Reshaping a nanobody against YbeY

The starting design is a 125-residue nanobody set against YbeY, an rRNA maturation RNase from Buchnera aphidicola. The structures and binding effects described here are all computed predictions, with no measurements behind them.

Target: MNLQLDLQIHTKILNNYIPIKKFFVKWISYIFRKKKNIFITIQIVKKSKIKKLNFLYRKIYKPTNILSFSYKNIIHYNYNYIGDLVICHEIVNREACKKKISLESYWASISIHGALHLLGYRHDNNSEFKKMRDIENKSLSKLGYIDFYL

Starting nanobody: QVQLVESGGGSVQAGGSLRLSCAASGQTSNIIIMGWFRQAPGKEREGVAALFPSFGVTYYADSVKGRFTVSLDNAKNTVYLQMNSLKPEDTALYYCAALARPLLGSPSYEPKYYWGQGTQVTVSA

Here is the predicted structure of the unmutated complex.
């Protein structure tokens, strides 16, 4: 399994925690462990940017913690560009604080959630929701994050 | 939008070399992949070589490995294809292509390919 991860920081807000690339690689490699030649971009953006994206593509008039954009028709040679995760660090950090969850554990959960969406998992009904949540909890436990359950 | 302008095609004898250039302009910061495709008469378009600018990774079709080299000049937003040890079967119309994220406000957040007009490469026996 070969994961290429591009971490792009599109914010100048420096007094707010952002995990370093190796943490994202750890979290996302587990989800894609059975895949080969995977390419993923993570964009860290400010609240105003993710609010615009959430409105344009989800029709929801508020900011959100993460958006997943899965790409189709990007299969050439033997590489596979899966898509983009767009994360608002300000919102993730605030949510971790409100939930009294460590920053590392909460960022892991958000990143795993986004990665499962890139794999095609959905939560449009109760069966899909439970399956996705079970995978998320198992993944967090396997990676050593045991301070909360989803 | 991304615009691509190719140059460098022509005719050579088998065993010769050519260097193709493709200058990109417009929203080039949104480019995910740049590369070269080719289409020979009566055949489907096939990928030849590609690079991911942000990752610094290159890929080659098996038929051209060891003979072709793709490279990028970031300052000029120009991708090159150095073609060495050319064979008659390399004869094709060569297209520069870029896969780019859409502009903000596009109807979907789906990357789109942008294509050059193509440049002819002819390799005689």
């Amino acid at each position: 399994m070969n994961l290429q991860l591009d971490l792009q920081i599109h914010t100048k807000i420096l007094n707010n925690y952002i995990p370093i690339k190796k943490f994202f690689v750890k979290w996302i490699s587990y989800i894609f462990r059975k895949k080969k030649n995977i390419f993923i971009t993570i964009q860290i953006v400010k609240k105003s940017k993710i609010k615009k994206l959430n409105f344009l593509y989800r029709k929801i008039y508020k900011p959100t913690n993460i958006l997943s954009f899965s790409y189709k028709n990007i299969i050439h040679y033997n590489y596979n560009y899966i898509g983009d995760l767009v994360i608002c660090h300000e919102i993730v950090n605030r949510e971790a604080c409100k939930k009294k969850i460590s920053l590392e554990s909460y960022w892991a959960s958000i990143s795993i959630h986004g990665a499962l969406h890139l794999l095609g998992y959905r939560h449009d009904n109760n069966s899909e929701f439970k399956k996705m949540r079970d995978i998320e909890n198992k993944s967090l436990s396997k990676l050593g994050y045991i301070d909360f359950y989803l | 939008q991304v615009q691509l302008v190719e140059s460098g095609g022509g005719s050579v004898q088998a065993g010769g070399s050519l260097r193709l250039s493709c200058a990109a302009s417009g929203q080039t910061s949104n480019i995910i992949i740049m590369g070269w495709f080719r289409q020979a008469p009566g055949k489907e378009r096939e990928g030849v070589a590609a690079l991911f600018p942000s990752f610094g990774v290159t890929y080659y079709a098996d038929s051209v490995k060891g003979r072709f080299t793709v490279s990028l000049d970031n300052a000029k937003n120009t991708v090159y294809l150095q073609m060495n040890s050319l064979k008659p079967e390399d004869t094709a119309l060569y297209y520069c292509a870029a896969l780019a994220r859409p502009l903000l406000g596009s109807p979907s957040y789906e990357p789109k390919y942008y294509w050059g007009q193509g440049t002819q490469v002819t390799v005689s026996a």

Numbering runs sequentially along each chain, without an antibody numbering scheme. The nanobody's CDR1 rests on target Y79 and Y81, and its CDR2 covers target Q4, L5, D6 and F39. Framework residues meet target H76 and Y77, while CDR3 stretches from target I74 across F69 and Y71 to the helix bearing L56 and Y57.

Each round makes substitutions in the template, the best design so far. Substituted residues always belong to the nanobody.

Q: In CDR2, Y59 lies against target F39 and Y77 to Y79. In CDR3, R101 hydrogen bonds to target T41 and Y81 and pairs with D84, Y109 bonds to target Q43 amid Y57, F69 and Y71, and Y113 grazes target N73 and H76. Would Y59->T/R101->S/Y109->E/Y113->E be a gain or a loss?

A: A large predicted loss, with no reliable placement of the nanobody. Removing three rings and a salt bridge probably strips away too much at once.

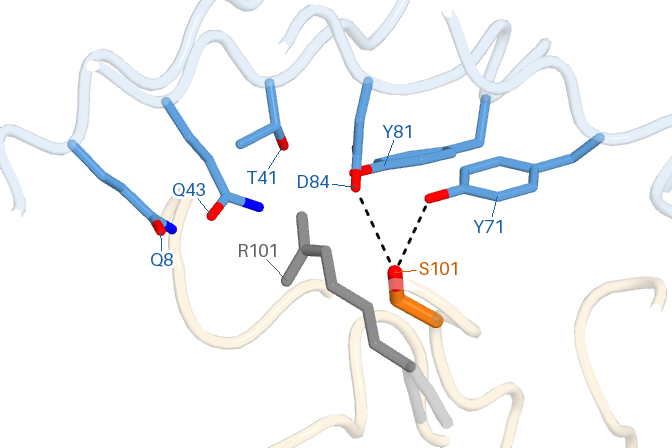
R101->S near target T41, Y81 and D84, with the old side chain gray, the new one orange and target residues blue. Dashes in these pictures mark polar contacts in a single prediction; the text counts only contacts that most of the models share.

Q: F52 in CDR2 touches target F39, Y79 and Y81. CDR3's P107 and S108 skim target Y57, beside Y109. Should F52->I/P107->S/S108->P/Y109->F be avoided?

A: Yes, predicted binding drops. I52 keeps the same neighbors, but F109, lacking a hydroxyl, loses the bond to target Q43, along with the Y71 contact. That may contribute, though the substitutions cannot be separated.

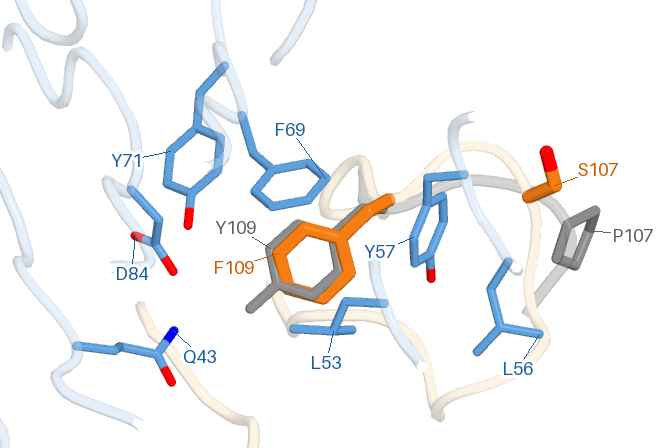
Y109->F and P107->S with target Q43, Y57, F69 and Y71.

Q: Y113 only brushes target N73 and H76. With Y113->F, does the nanobody bind better or worse than the template?

A: Worse, by prediction. F113 settles against target H76 and L104 reaches target L53, while F52 loses target Y81. These mixed changes do not clearly explain the drop.

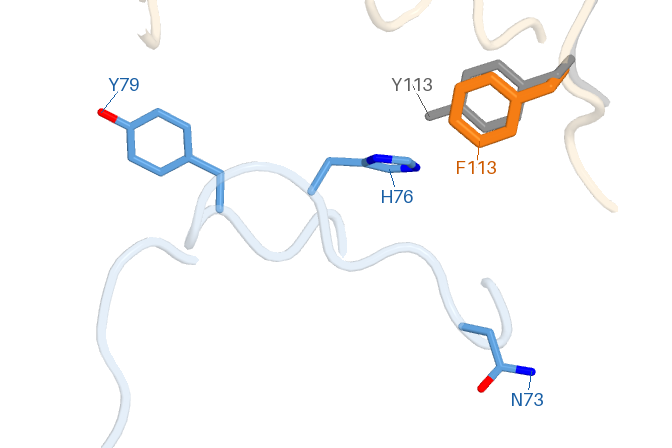
Y113->F with target N73, H76 and Y79.

Q: I32 in CDR1 leans on target Y81. Would I32->S be a gain or a loss?

A: A large computed loss. Serine makes no lasting contact, Y59 loses target Y79, and R101 loses its hydrogen bonds to target T41 and Y81. The branched hydrophobic side chain probably both covers the tyrosine ring and steadies neighboring contacts.

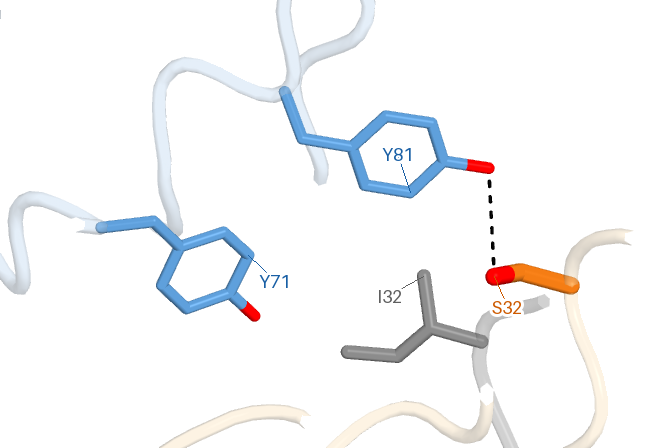
I32->S with target Y71 and Y81.

Q: In CDR3, S108 grazes target Y57 and P111 rests on target Y71. Should S108->Y/P111->A be avoided?

A: Yes, predicted binding falls sharply. Both positions keep their partners, but S106 loses its backbone hydrogen bond to target Y57 and F52 loses target Y81. Added bulk or the loss of proline's rigidity may unsettle the loop.

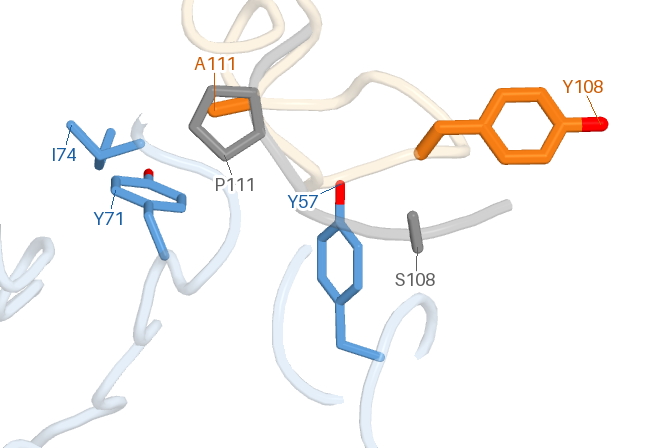
P111->A and S108->Y with target Y57, Y71 and I74.

Q: S108 sits at the edge of target Y57. Does S108->M alone leave the nanobody a better or a worse binder?

A: Worse, in the prediction. Methionine still only skims that tyrosine. L104 gains target L53, but F52 loses target Y81 and L99 loses target I74. The longer side chain seems to buy no useful contact.

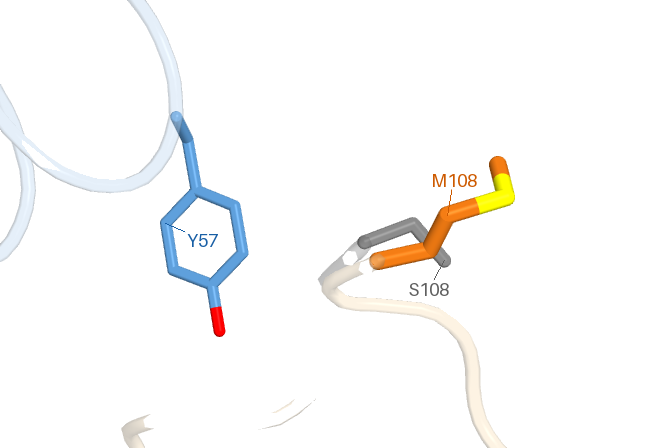
S108->M with target Y57.

Q: CDR2's V57 and Y59 share target F39, while CDR3's L104 touches target L56 and Y109 sits among the target's rings. Would V57->I/Y59->Q/L104->F/Y109->R be a gain or a loss?

A: A predicted loss. I57 adds target Q4 and Y79, and F104 moves to target K49, K52 and L53. However, Q59 gives up target F39 and N78, and R109 keeps only target Y57. The lost tyrosine contacts may outweigh the additions.

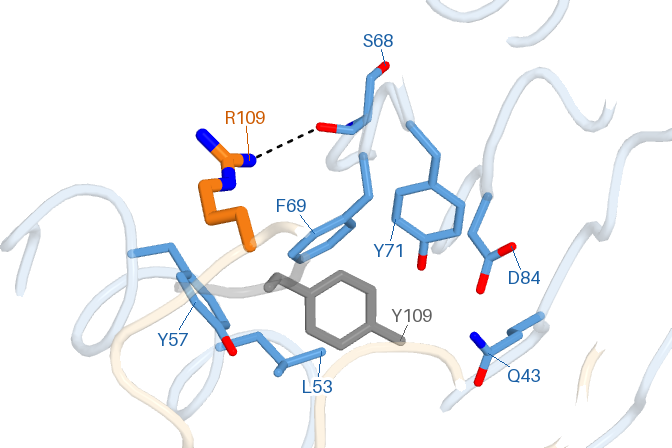
Y109->R with target Q43, Y57, F69 and Y71.

Q: S54 in CDR2 hydrogen bonds to target D6. In CDR3, L104 meets target L56, and S108 and Y109 border target Y57. Should S54->R/L104->A/S108->P/Y109->L be avoided?

A: As a set, yes: modelled binding drops, and the nanobody shifts. R54 forms a salt bridge with target D6, and P108 reaches target L53, F69, D84 and V86. But A104 loses contact and L109 retains only target Y57, so attractive contacts may be offset by losses elsewhere.

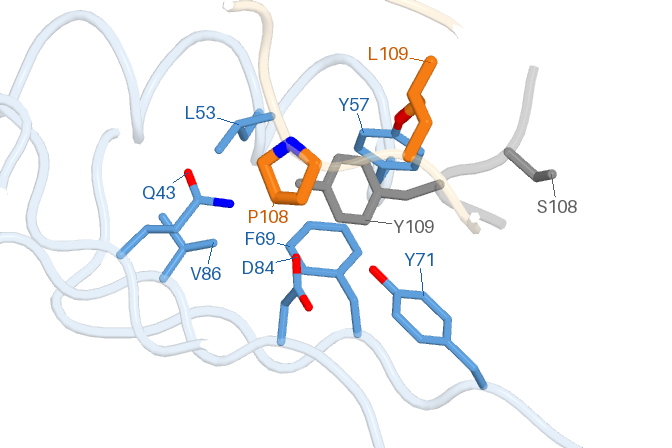
Y109->L and S108->P with target L53, Y57, F69, D84 and V86.

Q: The backbone of S106 in CDR3 bonds to target Y57, which Y109 also touches. With S106->D/Y109->P, does the nanobody hold the target more or less tightly than the template does?

A: Neither; predicted binding looks about equal. D106 loses that bond, and P109 keeps target Y57 and F69 but not Q43 or Y71. The contacts do not explain this tolerance, but tyrosine is evidently not indispensable at 109.

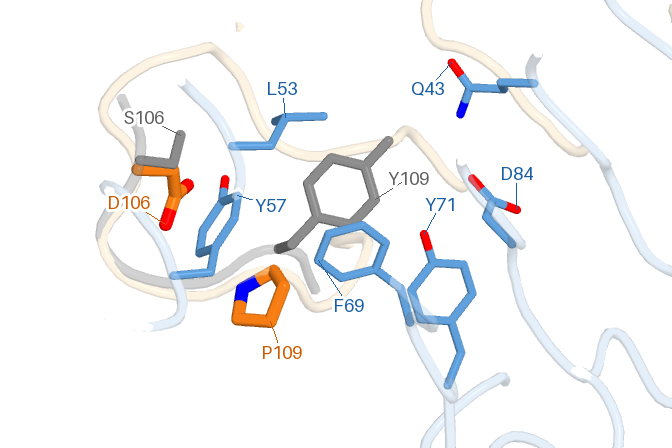
Y109->P and S106->D with target Q43, Y57, F69 and Y71.

Q: V57 touches target F39, and Y109 contacts target Q43, Y57, F69 and Y71. Would V57->Q/Y109->Q be a gain or a loss?

A: A computed loss. Neither glutamine finds a stable partner, the nanobody moves, and F55 leaves target L5 and D6. Flexible polar side chains may suit these aromatic surfaces poorly.

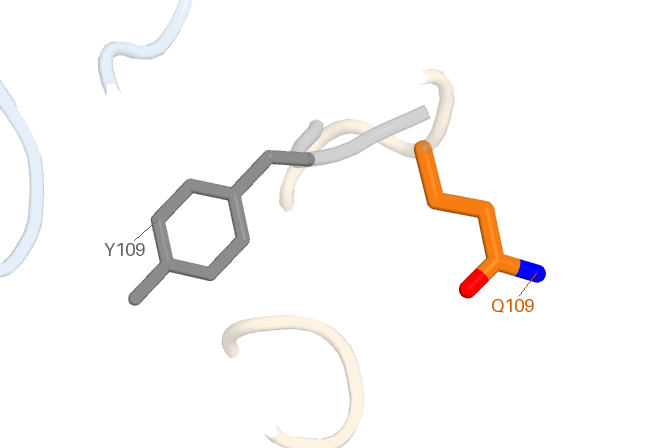
Y109->Q, with the old nanobody laid onto the new pose and no target residue near enough to draw.

Q: S54 bonds to target D6, and Y113 lightly touches target N73 and H76. Should S54->R/Y113->F be avoided?

A: No, predicted binding rises greatly, and this becomes the template. R54 makes a salt bridge with target D6, F113 rests on target H76, and CDR1 gains contacts with target F39, Y77 and Y81. Since Y113->F alone loses ground, arginine makes the difference here, probably through charge pairing. Whether it needs F113 is untested.

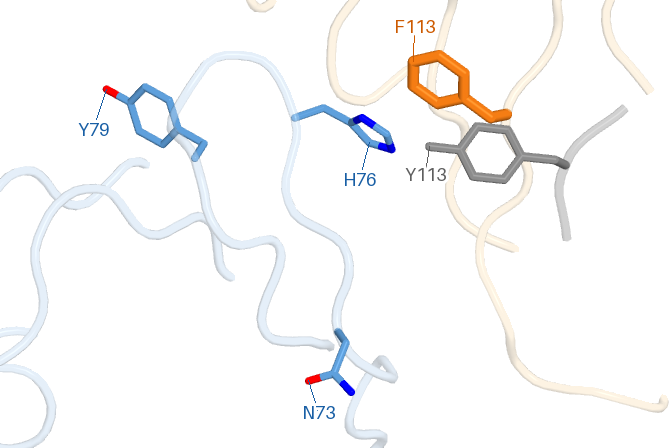
Y113->F with target N73, H76 and Y79.

Q: F55 in CDR2 covers target L5, D6 and F39. Does the F55->L variant bind better or worse than the new template?

A: Better, by prediction, and it is carried forward. Leucine keeps those partners and adds target Q4. R54 reaches target Q8, and R101 trades a salt bridge with target D6 for one with D84. A smaller hydrophobic side chain may fit this strand more comfortably.

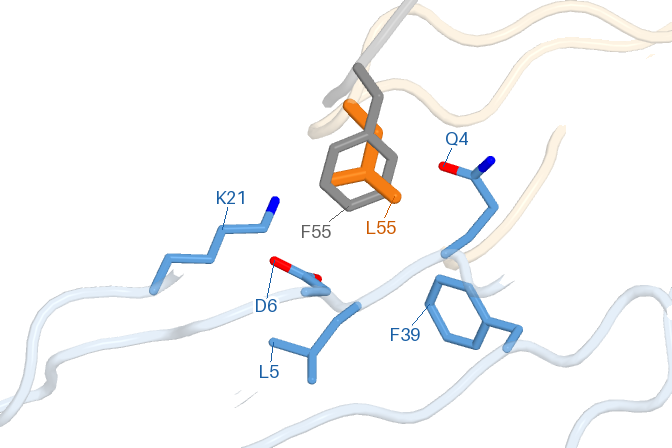
F55->L with target Q4, L5, D6 and F39.

Q: F52 touches target F39, Y79 and Y81. In CDR3, L103 has no regular partner, G105 makes a backbone bond to target Y57, and S108 grazes that tyrosine. Would F52->M/L103->S/G105->S/S108->P be a gain or a loss?

A: A predicted gain, and all four enter the template. M52 swaps target Y81 for Q4, and S105 hydrogen bonds to target K49. L104 now bonds to target Y57 through its backbone and reaches F69 and V86. S103 and P108 touch little, but may help shape the loop. No single substitution can take the credit.

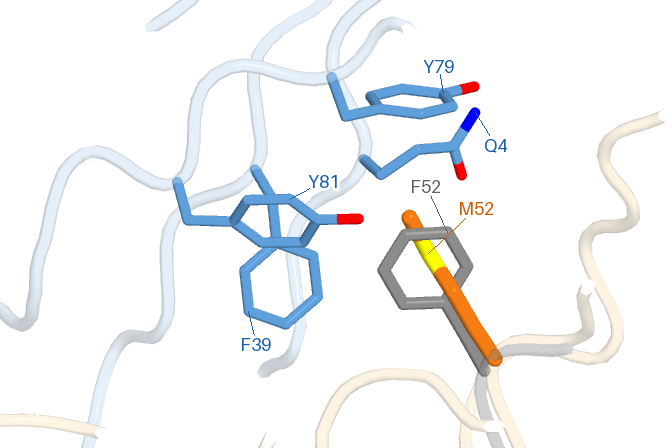
F52->M with target Q4, F39, Y79 and Y81.

Q: M52 meets target Q4, F39 and Y79, and S103 skims target Y57. L104 nestles against target L53, F69 and V86, and F113 against target H76. Should M52->F/S103->L/L104->A/F113->Y be avoided?

A: Yes, computed binding falls steeply. Y113 adds a bond to the backbone of target I75, but F52 keeps only target F39, and L103 and A104 make no lasting contact. Alanine is probably too short for the hydrophobic patch, although three reversions accompany it.

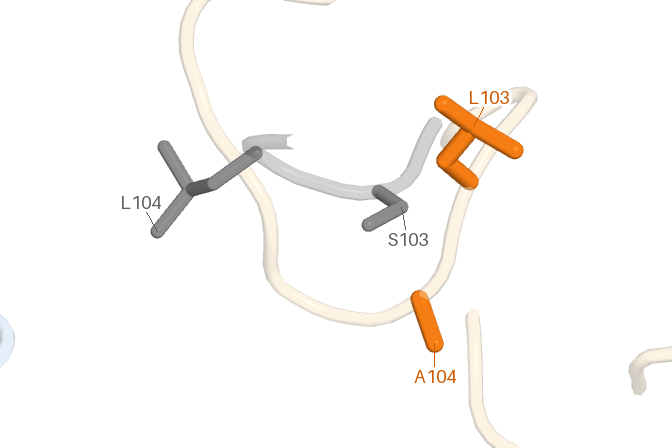
L104->A and S103->L, with the old nanobody laid onto the new pose and no target residue near enough to draw.

Q: G35 in CDR1 grazes target Y77. L104 occupies its hydrophobic patch, S105 bonds to target K49, and Y109 now bonds to target Q43 and D84. Is G35->I/L104->P/S105->A/Y109->H better or worse for binding?

A: Far worse, as modelled. The pose changes, I35, P104 and A105 have no stable contacts, and H109 merely brushes target Y57 and Y71. Much of CDR3's hold disappears, which probably contributes.

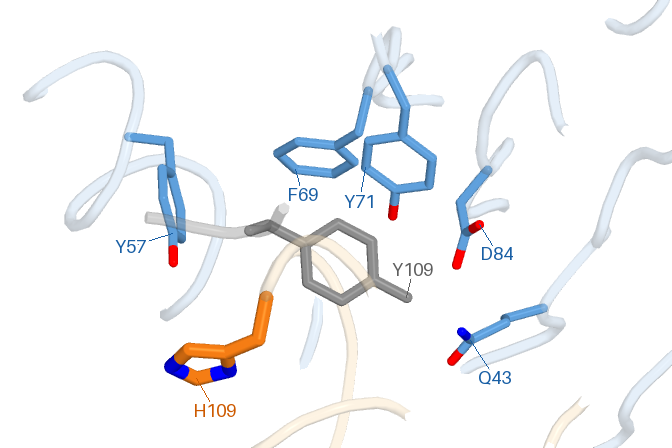
Y109->H with target Q43, Y57, F69, Y71 and D84.

Q: Y59 rests on target Y77 and N78, and P111 on target Y71 and I74. Would Y59->N/P111->T be a gain or a loss?

A: A large predicted loss. N59 trades ring contact for a bond to the backbone of target Y77, and T111 swaps target I74 for Y81. L104 also loses target V86, and Y109 its bond to target Q43, suggesting a disturbed CDR3.

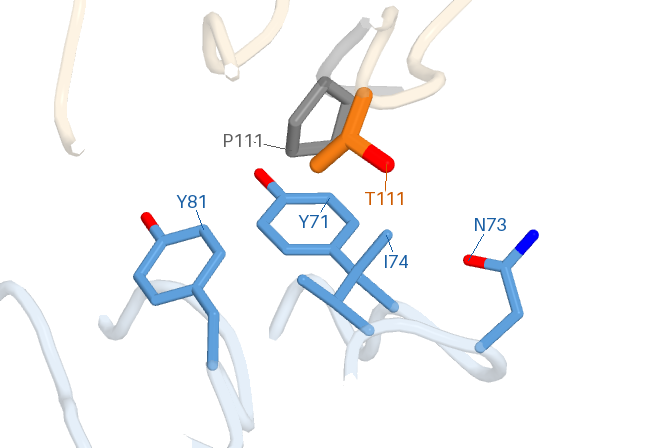
P111->T with target Y71, I74 and Y81.

Q: G35 and CDR2's A50 lie by target Y77, M52 touches target Q4, F39 and Y79, and CDR3's L99 meets target I74 and Y81. Should G35->S/A50->R/M52->F/L99->F be avoided?

A: Yes, expected binding drops heavily. F52 keeps the same partners and R50 bonds to the backbone of target Y77, but F99 loses target I74, and both I33 and framework W36 lose target Y77. Larger side chains may crowd that tyrosine.

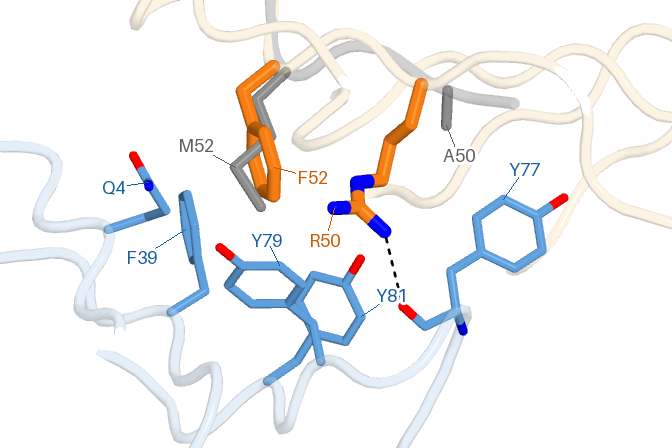
M52->F and A50->R with target Q4, F39, Y77, Y79 and Y81.

Q: S106 now only skims target Y57. Does S106->N tighten or loosen the nanobody's hold on the target?

A: Neither; the prediction is about level, and the template stays. Asparagine touches that tyrosine just as lightly, so this position seems to contribute little.

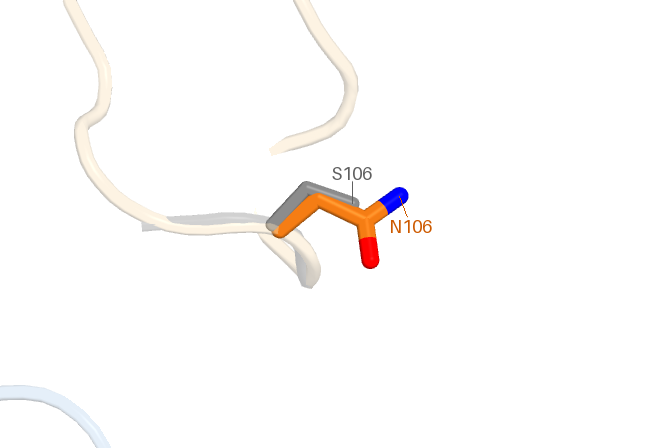
S106->N, with no target residue near enough to draw.

The best design carries F52->M/S54->R/F55->L/L103->S/G105->S/S108->P/Y113->F. Its interface is confidently modelled, and its predicted binding is far better than the starting design's.

Final nanobody: QVQLVESGGGSVQAGGSLRLSCAASGQTSNIIIMGWFRQAPGKEREGVAALMPRLGVTYYADSVKGRFTVSLDNAKNTVYLQMNSLKPEDTALYYCAALARPSLSSPPYEPKFYWGQGTQVTVSA

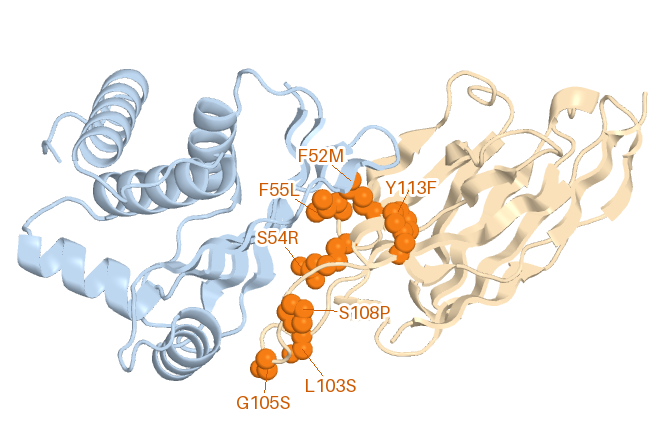
The final complex, with the target pale blue, the nanobody pale orange and side chains that differ from the start as orange spheres.

The predictions favor a binder that covers this target's exposed rings with hydrophobic side chains and meets its acids with arginine. The clearest evidence supports isoleucine at 32 against target Y81, arginine at 54 opposite target D6 (alongside F113), and leucine at 55 over target Q4 to D6 and F39.

Evidence from combined substitutions also favors M52 by target F39, Y59 by target Y77, and R101 paired with target D84. In CDR3 it points to L104 against target L53, F69 and V86, S105 bonded to target K49, and P111 against target Y71. Tyrosine at 109 supplies both ring contact and hydrogen bonds, though proline is tolerated in one pairing.

The predictions argue against serine at 32 and long or bulky side chains at 108, and less directly against shrinking L104, replacing P111 or crowding target Y77 from positions 35 and 50. They also favor judging substitutions in context, since Y113->F loses alone yet belongs to the best design.